# Designing a minibinder against a DUF1090 domain-containing protein from Pseudomonadaceae

Target sequence: MMPLMSYSNAIDQGVPTMNAKQHLLIAVTLCAMPALASEPLESLCQQKAEEIQRQLEIAEQAQNRGQVAGLTRALQGVQHNCSNEQLLNDAAREVREHTAEVREREAELSEAERSGDAEDVRKRTAKLEEAVEELEASRQALQALEAAQ

Starting binder sequence: SPEEERTRQLARIGFRRLKRAEERGEVKSEEDAWFFAAQFALRPQAPNQQLFLRIFGRLLRAA

Here is the predicted structure of the unmutated complex.
Amino acid sequence: MMPLMSYSNAIDQGVPTMNAKQHLLIAVTLCAMPALASEPLESLCQQKAEEIQRQLEIAEQAQNRGQVAGLTRALQGVQHNCSNEQLLNDAAREVREHTAEVREREAELSEAERSGDAEDVRKRTAKLEEAVEELEASRQALQALEAAQ
Amino acid sequence: SPEEERTRQLARIGFRRLKRAEERGEVKSEEDAWFFAAQFALRPQAPNQQLFLRIFGRLLRAA
């Protein structure tokens, strides 16, 4: 197996891998991660609320009433219903839902292929590609939350 | 930048999901659309949430 020949082509960069300074920088980065793990899920809820508040201020100054109303509702939801467990459960559910959607789009494409309708095949292929893209985004979101624990 | 590319991708994904929600009758107003955008983008981890909302707003106006 040579998957790391591509990744170990960072070996062309071999310099960054293993000198003492590199290890110290890695250690400093790792020391910061425990703070992220203990704070990021609470901090993620706070960061979400703070970002919504920033965007709400911009929308208010622009007098964008629809945006103000929608962001106000979202802010209230985060302030009342955000917890570490809920963030993780929601992200895991999204992965499961998108996994099921990919399987459904695959079945639809198979049916279109059996029918021989070239237009339908193109349409179902595009829908499958969209579903795969959404699944990958949901997996990355779950992975990011799990890494922050 | 990779962060900007990922943010643009997430904005397109979010907008597609919004349109499906509109088709199901779950989004009926601009307020609903912005609520949806905040729920989608700000729940994870769009690497640049301000850019996400800007792109999303552009897509919403163009539709």
């Amino acid at each position: 197996m040579m998957p790391l020949m591509s990744y170990s082509n960072a070996i062309d960069q071999g310099v960054p891998t293993m000198n003492a300074k590199q290890h110290l920088l890695i250690a400093v980065t790792l020391c910061a991660m425990p703070a992220l793990a203990s704070e990021p899920l609470e901090s993620l809820c706070q960061q979400k609320a703070e970002e919504i508040q920033r965007q709400l201020e911009i929308a208010e100054q622009a007098q964008n009433r629809g945006q103000v109303a929608g962001l106000t509702r979202a802010l209230q939801g985060v302030q009342h219903n955000c917890s570490n467990e809920q963030l993780l459960n929601d992200a895991a559910r999204e992965v499961r839902e998108h996994t099921a959607e990919v399987r459904e789009r695959e079945a639809e494409l198979s049916e279109a292929e059996r029918s021989g309708d070239a237009e339908d095949v193109r349409k179902r292929t595009a829908k499958l590609e969209e579903a795969v893209e959404e699944l990958e985004a949901s997996r990355q979101a779950l992975q990011a939350l799990e890494a922050a624990q | 930048s990779p962060e900007e590319e990922r943010t643009r991708q997430l904005a397109r994904i979010g907008f597609r999901r919004l349109k499906r929600a509109e088709e199901r009758g779950e989004v009926k107003s601009e307020e609903d659309a912005w609520f949806f955008a905040a729920q989608f983008a700000l729940r994870p981890q769009a690497p640049n949430q301000q850019l996400f909302l800007r792109i999303f707003g552009r897509l919403l106006r163009a539709a």

All structures and outcomes here come from computation, not from experiment.

## Design 1: phenylalanine 35 to methionine, leucine 42 to lysine

In the starting binder, Phe35 rests on target Gly70, Arg73 and Ala74, and Leu42 on target Glu51 and Ile52. The mutant ranks far worse. It cannot be placed reliably on the target, so no contacts explain the loss.

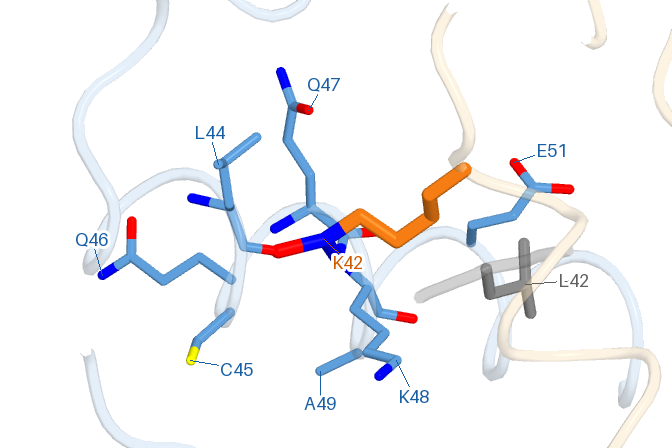
Leucine 42 to lysine near target Lys48 and Glu51, with the old side chain gray, the new one orange and target residues blue. Here and below, any dashes link polar atoms that lie close in one sampled model; the discussion ignores those that don't recur across predictions.

## Design 2: tryptophan 34 to tyrosine, phenylalanine 35 to tyrosine, glutamine 45 to asparagine

Binder Trp34 meets target Gln67, Phe35 covers the patch around target Gly70, and loop residue Gln45 grazes target Ala141. This design is predicted to bind far worse. Both tyrosines keep the old contacts, but Asn45 has no steady partner and the binder shifts, breaking salt bridges to target Glu94 and Glu130, a likely cost.

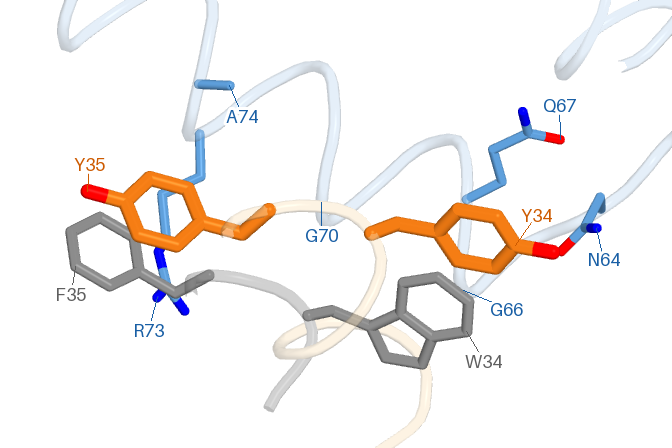
Tryptophan 34 and phenylalanine 35 to tyrosine, beside target Gln67, Gly70 and Arg73.

## Design 3: glutamine 9 to arginine, aspartate 32 to glutamine, phenylalanine 35 to methionine

Binder Gln9 hydrogen-bonds to target Glu133, while Asp32 and Phe35 engage target Arg73. The ranking hardly moves. Arg9 gains a salt bridge to Glu133, Gln32 loses one to Arg73, and Met35 keeps most of the ring's contacts, so the effects may cancel.

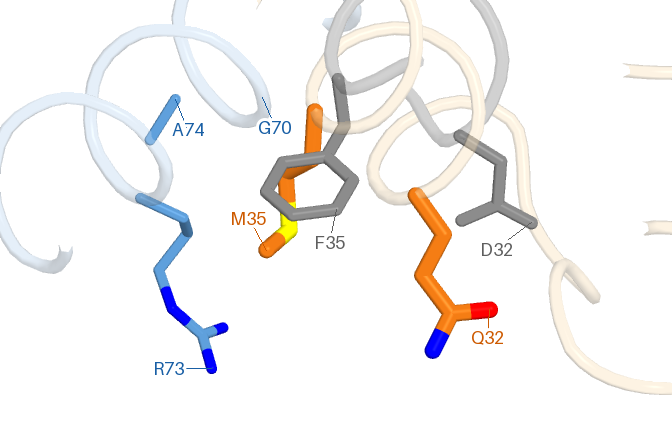
Phenylalanine 35 to methionine and aspartate 32 to glutamine, around target Arg73.

## Design 4: leucine 10 to phenylalanine, phenylalanine 35 to tyrosine, leucine 53 to alanine

Binder Leu10 grazes target Ala137, Phe35 covers target Gly70, and Leu53 lies against target Gln55. The result is a better predicted binder and replaces the start as the working design. Phe10 packs against Ala137, Tyr35 holds its patch, and binder Ala38 and Ala41 reach target Ile52 and Glu51. The small Ala53 may let helix 2 settle differently, though no mutation is isolated.

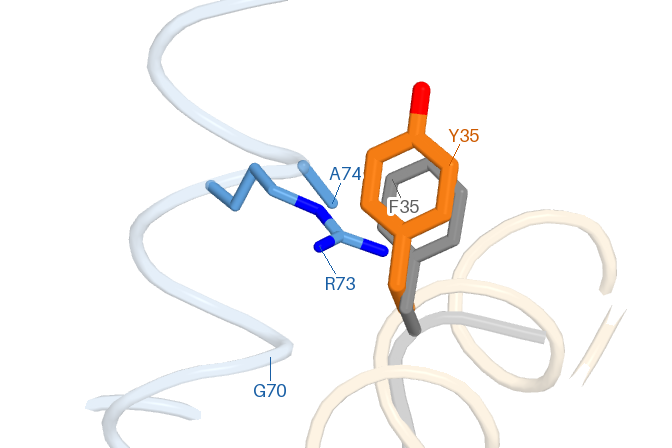
Phenylalanine 35 to tyrosine, over target Gly70, Arg73 and Ala74.

## Design 5: proline 44 to methionine, glutamine 49 to phenylalanine, leucine 51 to arginine, alanine 53 to phenylalanine

Binder Pro44 touches target Gln140 and Ala144. On helix 3, Gln49 meets target Glu51 and Gln55, Ala53 skims target Gln55 and Gln67, and Leu51 has no steady partner. This combination ranks better and becomes the working design.

In a shifted pose, Met44 lies on target Ala137 and Ser138, Phe49 keeps the glutamine's partners, and Phe53 spans target Gln55 and Leu71; Arg51 stays free. Binder Arg12 also pairs with target Glu133. The larger nonpolar side chains plausibly bury more surface.

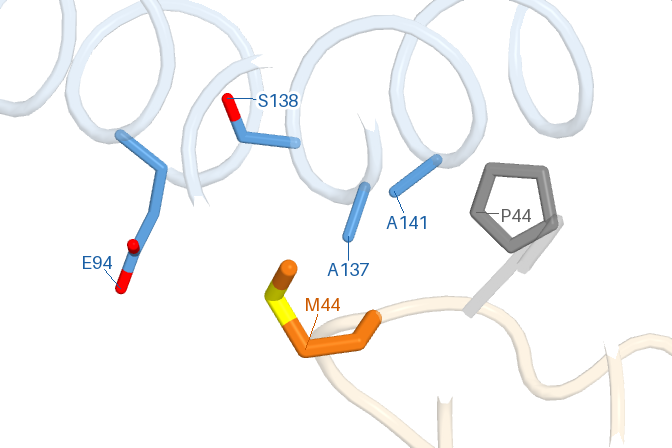
Proline 44 to methionine near target Ala137 and Ser138, with the old binder laid onto the new pose.

## Design 6: arginine 20 to asparagine, glutamine 45 to isoleucine, phenylalanine 53 to aspartate

Binder Arg20 pairs with target Glu130 and Glu134, Gln45 hydrogen-bonds to target Lys48, and Phe53 covers target Leu71. The mutant is a poorer predicted binder. Asn20 loses the salt bridges, Ile45 keeps only packing, and Asp53 trades its packing for a hydrogen bond to target Gln67. Any of these losses could matter.

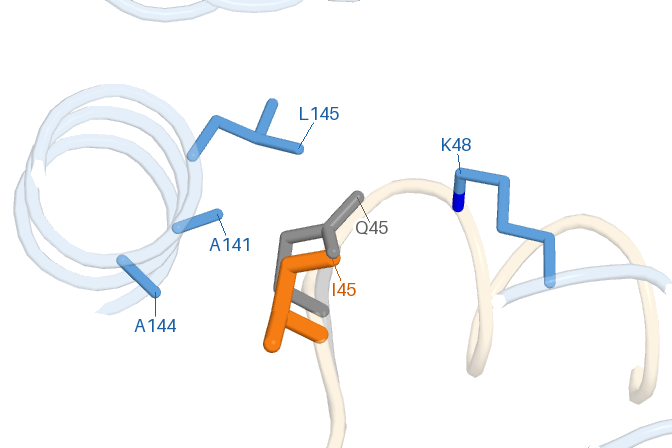
Glutamine 45 to isoleucine, among target Lys48, Ala141, Ala144 and Leu145.

## Design 7: phenylalanine 10 to tyrosine, arginine 16 to lysine, glutamine 50 to tyrosine

Binder Phe10 touches target Ala137, Gln50 touches target Ile58, and Arg16 bridges target Glu130, Glu133 and Glu134. Predicted binding is about the same. Lys16 retains only Glu133, while both tyrosines preserve the packing. A hydrogen bond from Tyr10 to the Ala137 backbone may compensate.

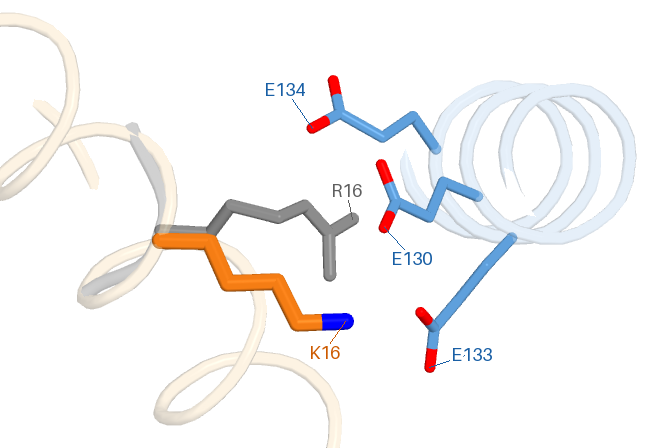
Arginine 16 to lysine, facing target Glu130, Glu133 and Glu134.

## Design 8: arginine 17 to alanine, tyrosine 35 to phenylalanine, glutamine 45 to glutamate

Binder Arg17 engages target Glu94, His98 and Glu134, Tyr35 covers target Gly70, and Gln45 bonds to target Lys48. This ranks level with the working design. Phe35 packs as before, and a salt bridge from Glu45 to Lys48 perhaps offsets the contacts that Ala17 gives up.

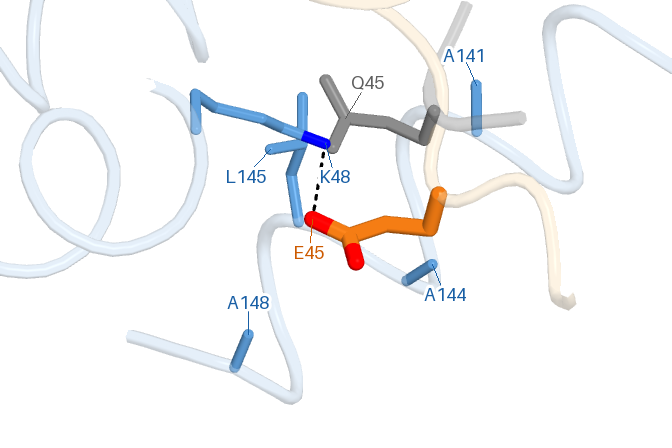
Glutamine 45 to glutamate, beside target Lys48 and Leu145.

## Design 9: arginine 17 to tyrosine, tryptophan 34 to asparagine, glutamine 45 to aspartate, phenylalanine 49 to histidine

Binder Arg17 and Gln45 have the partners just described; Trp34 lies on target Gly66 and Gln67, and Phe49 on target Glu51 and Gln55. The design ranks far worse. Tyr17, Asn34 and His49 all make hydrogen bonds, but the pose shifts, the arginine's salt bridges vanish, and Asp45 touches only target Ala144. Polar contacts, which compete with water, may be poor compensation.

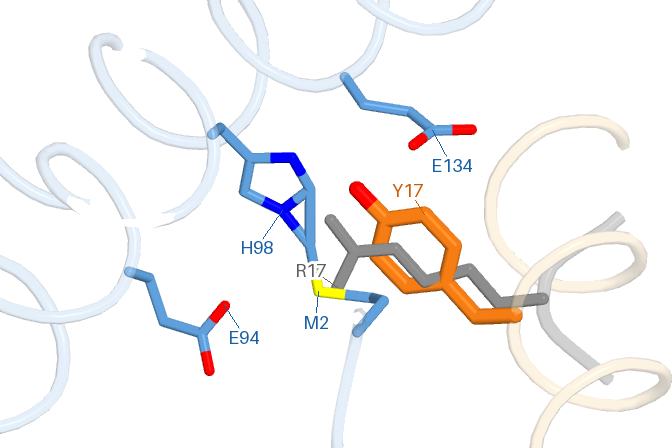
Arginine 17 to tyrosine, near target Glu94, His98 and Glu134.

## Design 10: phenylalanine 10 to leucine, glutamine 45 to arginine

Binder Phe10 sits on target Ala137, and Gln45 bonds to target Lys48. The ranking is essentially unchanged. Leu10 only brushes Ala137, and Arg45 loses the hydrogen bond but still lies against target Ala144 and Leu145. Neither the ring nor that bond seems essential.

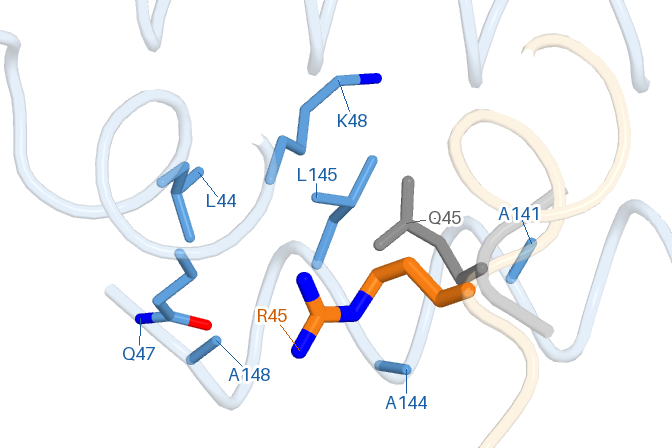
Glutamine 45 to arginine, near target Lys48, Ala144 and Leu145.

## Design 11: phenylalanine 10 to leucine, glycine 57 to phenylalanine

Binder Phe10 again starts on target Ala137, while Gly57 in helix 3 has no steady target contact. The pair is predicted to bind better and is carried forward as the working design. Phe57 finds no partner either, but binder Arg6 gains target Gln140, Phe49 gains target Ile52, and the Leu42 backbone bonds to target Lys48. Since Leu10 brought no gain in design 10, replacing the flexible glycine may help indirectly by steadying the helix.

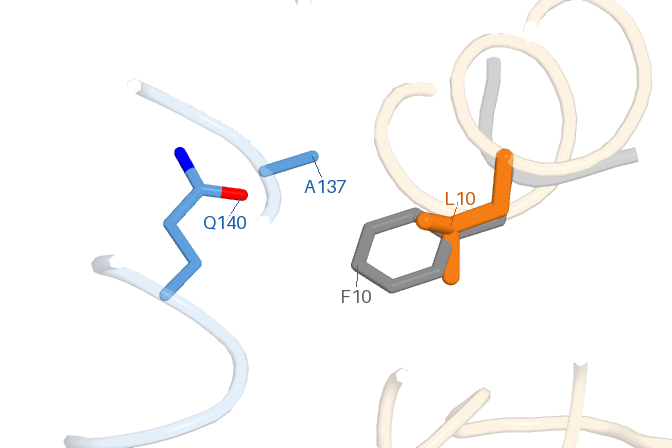
Phenylalanine 10 to leucine, beside target Ala137 and Gln140.

## Design 12: tryptophan 34 to tyrosine, alanine 38 to tyrosine, glutamine 45 to asparagine, phenylalanine 49 to valine

Binder Trp34 meets target Gln67, and Gln45 target Lys48. Ala38 lightly touches target Ile52 and Leu71, and Phe49 also reaches Ile52. The mutant is a far poorer predicted binder. Tyr38 contacts target Glu51, Ile52, Gln55 and Leu71, apparently displacing binder Phe53 from the last two, while Asn45 and Val49 lose partners.

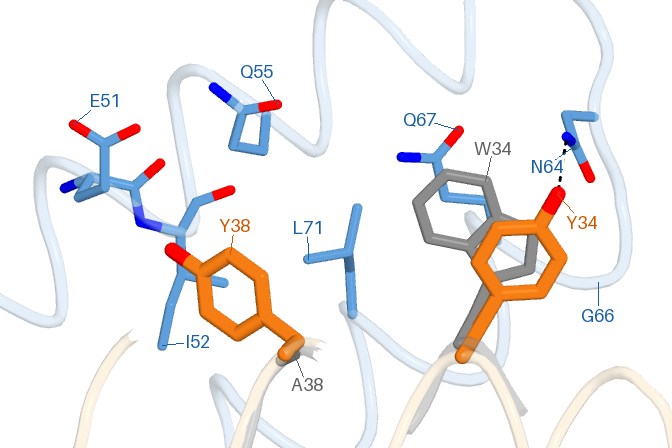
Tryptophan 34 and alanine 38 to tyrosine, near target Ile52, Gln55, Gln67 and Leu71.

## Design 13: leucine 10 to phenylalanine, isoleucine 13 to glutamate, methionine 44 to arginine, phenylalanine 53 to leucine

Binder Leu10 and Met44 border target Ala137, Ile13 rests on target Glu133 and Glu134, and Phe53 reaches target Leu71. Predicted binding is far worse. Arg44 keeps the methionine's partners, but Phe10 has none and Leu53 misses Leu71. Glu13 puts negative charge beside Glu134, so repulsion probably contributes.

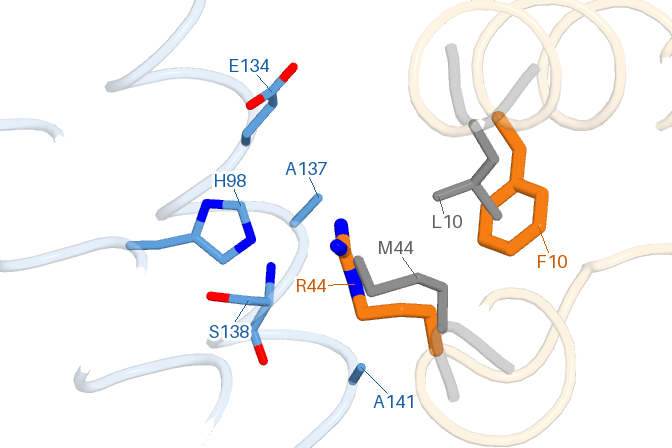
Methionine 44 to arginine and leucine 10 to phenylalanine, around target Ala137 and Ser138.

## Design 14: isoleucine 13 to lysine, arginine 17 to leucine, tyrosine 35 to serine

Binder Ile13 and Arg17 both engage target Glu134, and Tyr35 covers target Gly70, Arg73 and Ala74. This design ranks far worse. Ser35 hydrogen-bonds to Arg73 but covers less, Leu17 disengages, and Lys13 forms no salt bridge. Position 13 appears to need packing more than complementary charge.

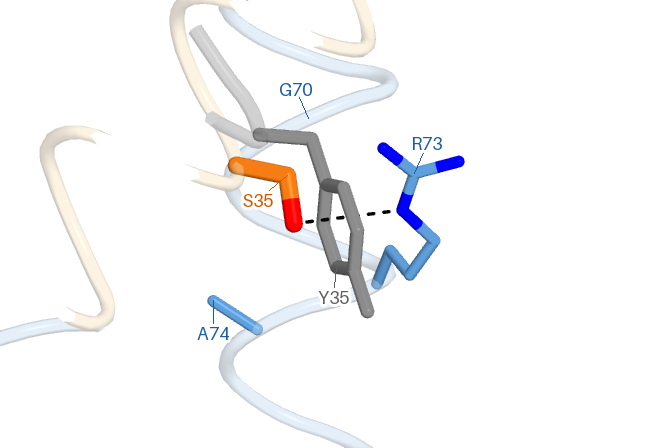
Tyrosine 35 to serine, over target Gly70, Arg73 and Ala74.

## Design 15: arginine 6 to glutamate, isoleucine 13 to threonine, leucine 42 to arginine

Binder Arg6 touches target Gln140, Ile13 target Glu133 and Glu134, and Leu42 target Lys48 and Ile52. The result is predicted to bind far worse. Arg42 gains a salt bridge to target Asp90 but leaves Ile52. Glu6 disengages, Thr13 keeps only Glu134, and binder Arg12 loses Glu133, suggesting a loosened helix 1.

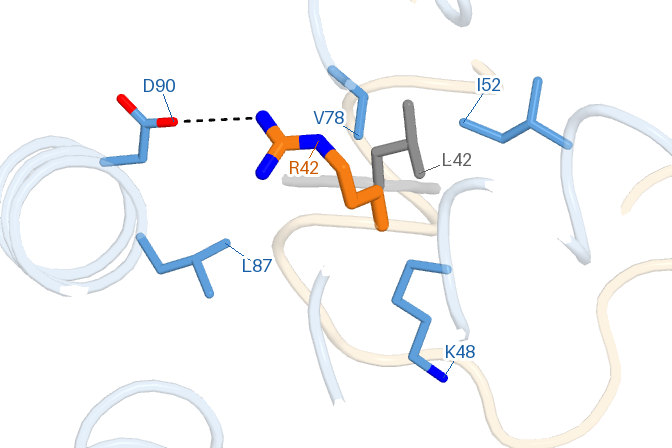
Leucine 42 to arginine, among target Lys48, Ile52, Val78 and Asp90.

## Design 16: glutamate 31 to serine, tryptophan 34 to tyrosine

Binder Glu31 touches target Ala69 and pairs with target Arg73; Trp34 covers target Gly66 and Gln67. The mutant ranks worse. Ser31 loses the salt bridge, a plausible cause, although the smaller Tyr34 ring may cost something despite keeping its partners.

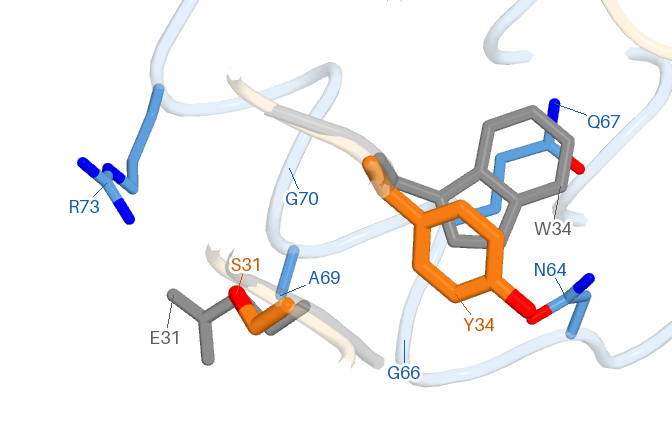
Tryptophan 34 to tyrosine and glutamate 31 to serine, near target Gln67, Ala69 and Arg73.

## Design 17: tryptophan 34 to tyrosine, arginine 43 to lysine, glutamine 45 to asparagine

Binder Trp34 covers target Gly66 and Gln67, Arg43 pairs with target Glu94, and Gln45 spans target Lys48, Ala141, Ala144 and Leu145. A far poorer predicted binder results. Tyr34 adds a hydrogen bond to target Asn64 and Lys43 keeps the salt bridge, but Asn45 retains only Ala144. Its shorter reach may explain part of the drop.

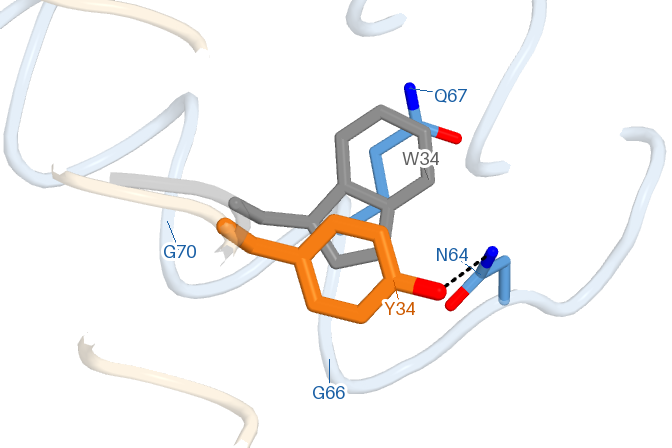
Tryptophan 34 to tyrosine, beside target Asn64, Gly66 and Gln67.

## The final design and what the target wants

Design 11 is the best overall and ranks far better than the start. It carries Tyr35, Met44, Phe49, Arg51, Phe53 and Phe57, with position 10 back to leucine.

Final sequence: SPEEERTRQLARIGFRRLKRAEERGEVKSEEDAWYFAAQFALRMQAPNFQRFFRIFFRLLRAA

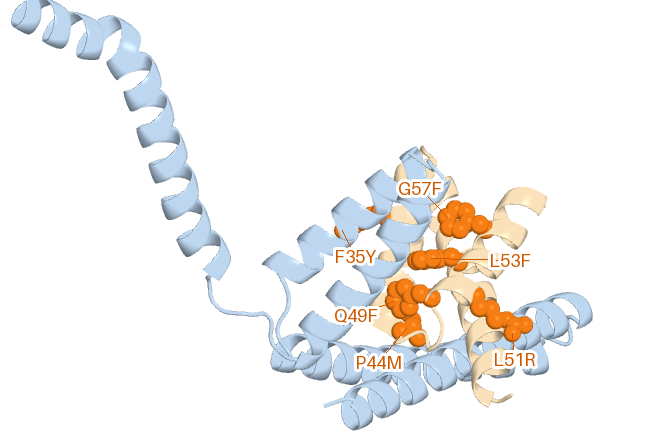
The final complex, with the target pale blue, the binder pale orange and side chains that differ from the start as orange spheres.

On binder helix 1, the predictions favor nonpolar Ile13 surrounded by arginines at 12, 16, 17 and 20, facing target Glu130, Glu133 and Glu134. On helix 2, they favor acidic residues at 31 and 32 for target Arg73, tryptophan at 34, an aromatic ring or methionine at 35, nonpolar Leu42 and Met44, and positive charge at 43 for target Glu94. Loop position 45 seems to need enough length to reach target Leu145. On helix 3, they favor phenylalanines at 49 and 53, against target Ile52, Gln55 and Leu71, and at 57 outside the contact surface.

The predictions disfavor polar or charged residues at binder position 13, positive charge at 42, bulk at 38, smaller replacements for Trp34, and asparagine or aspartate at 45. Each preference is inferred from mutations made in combination.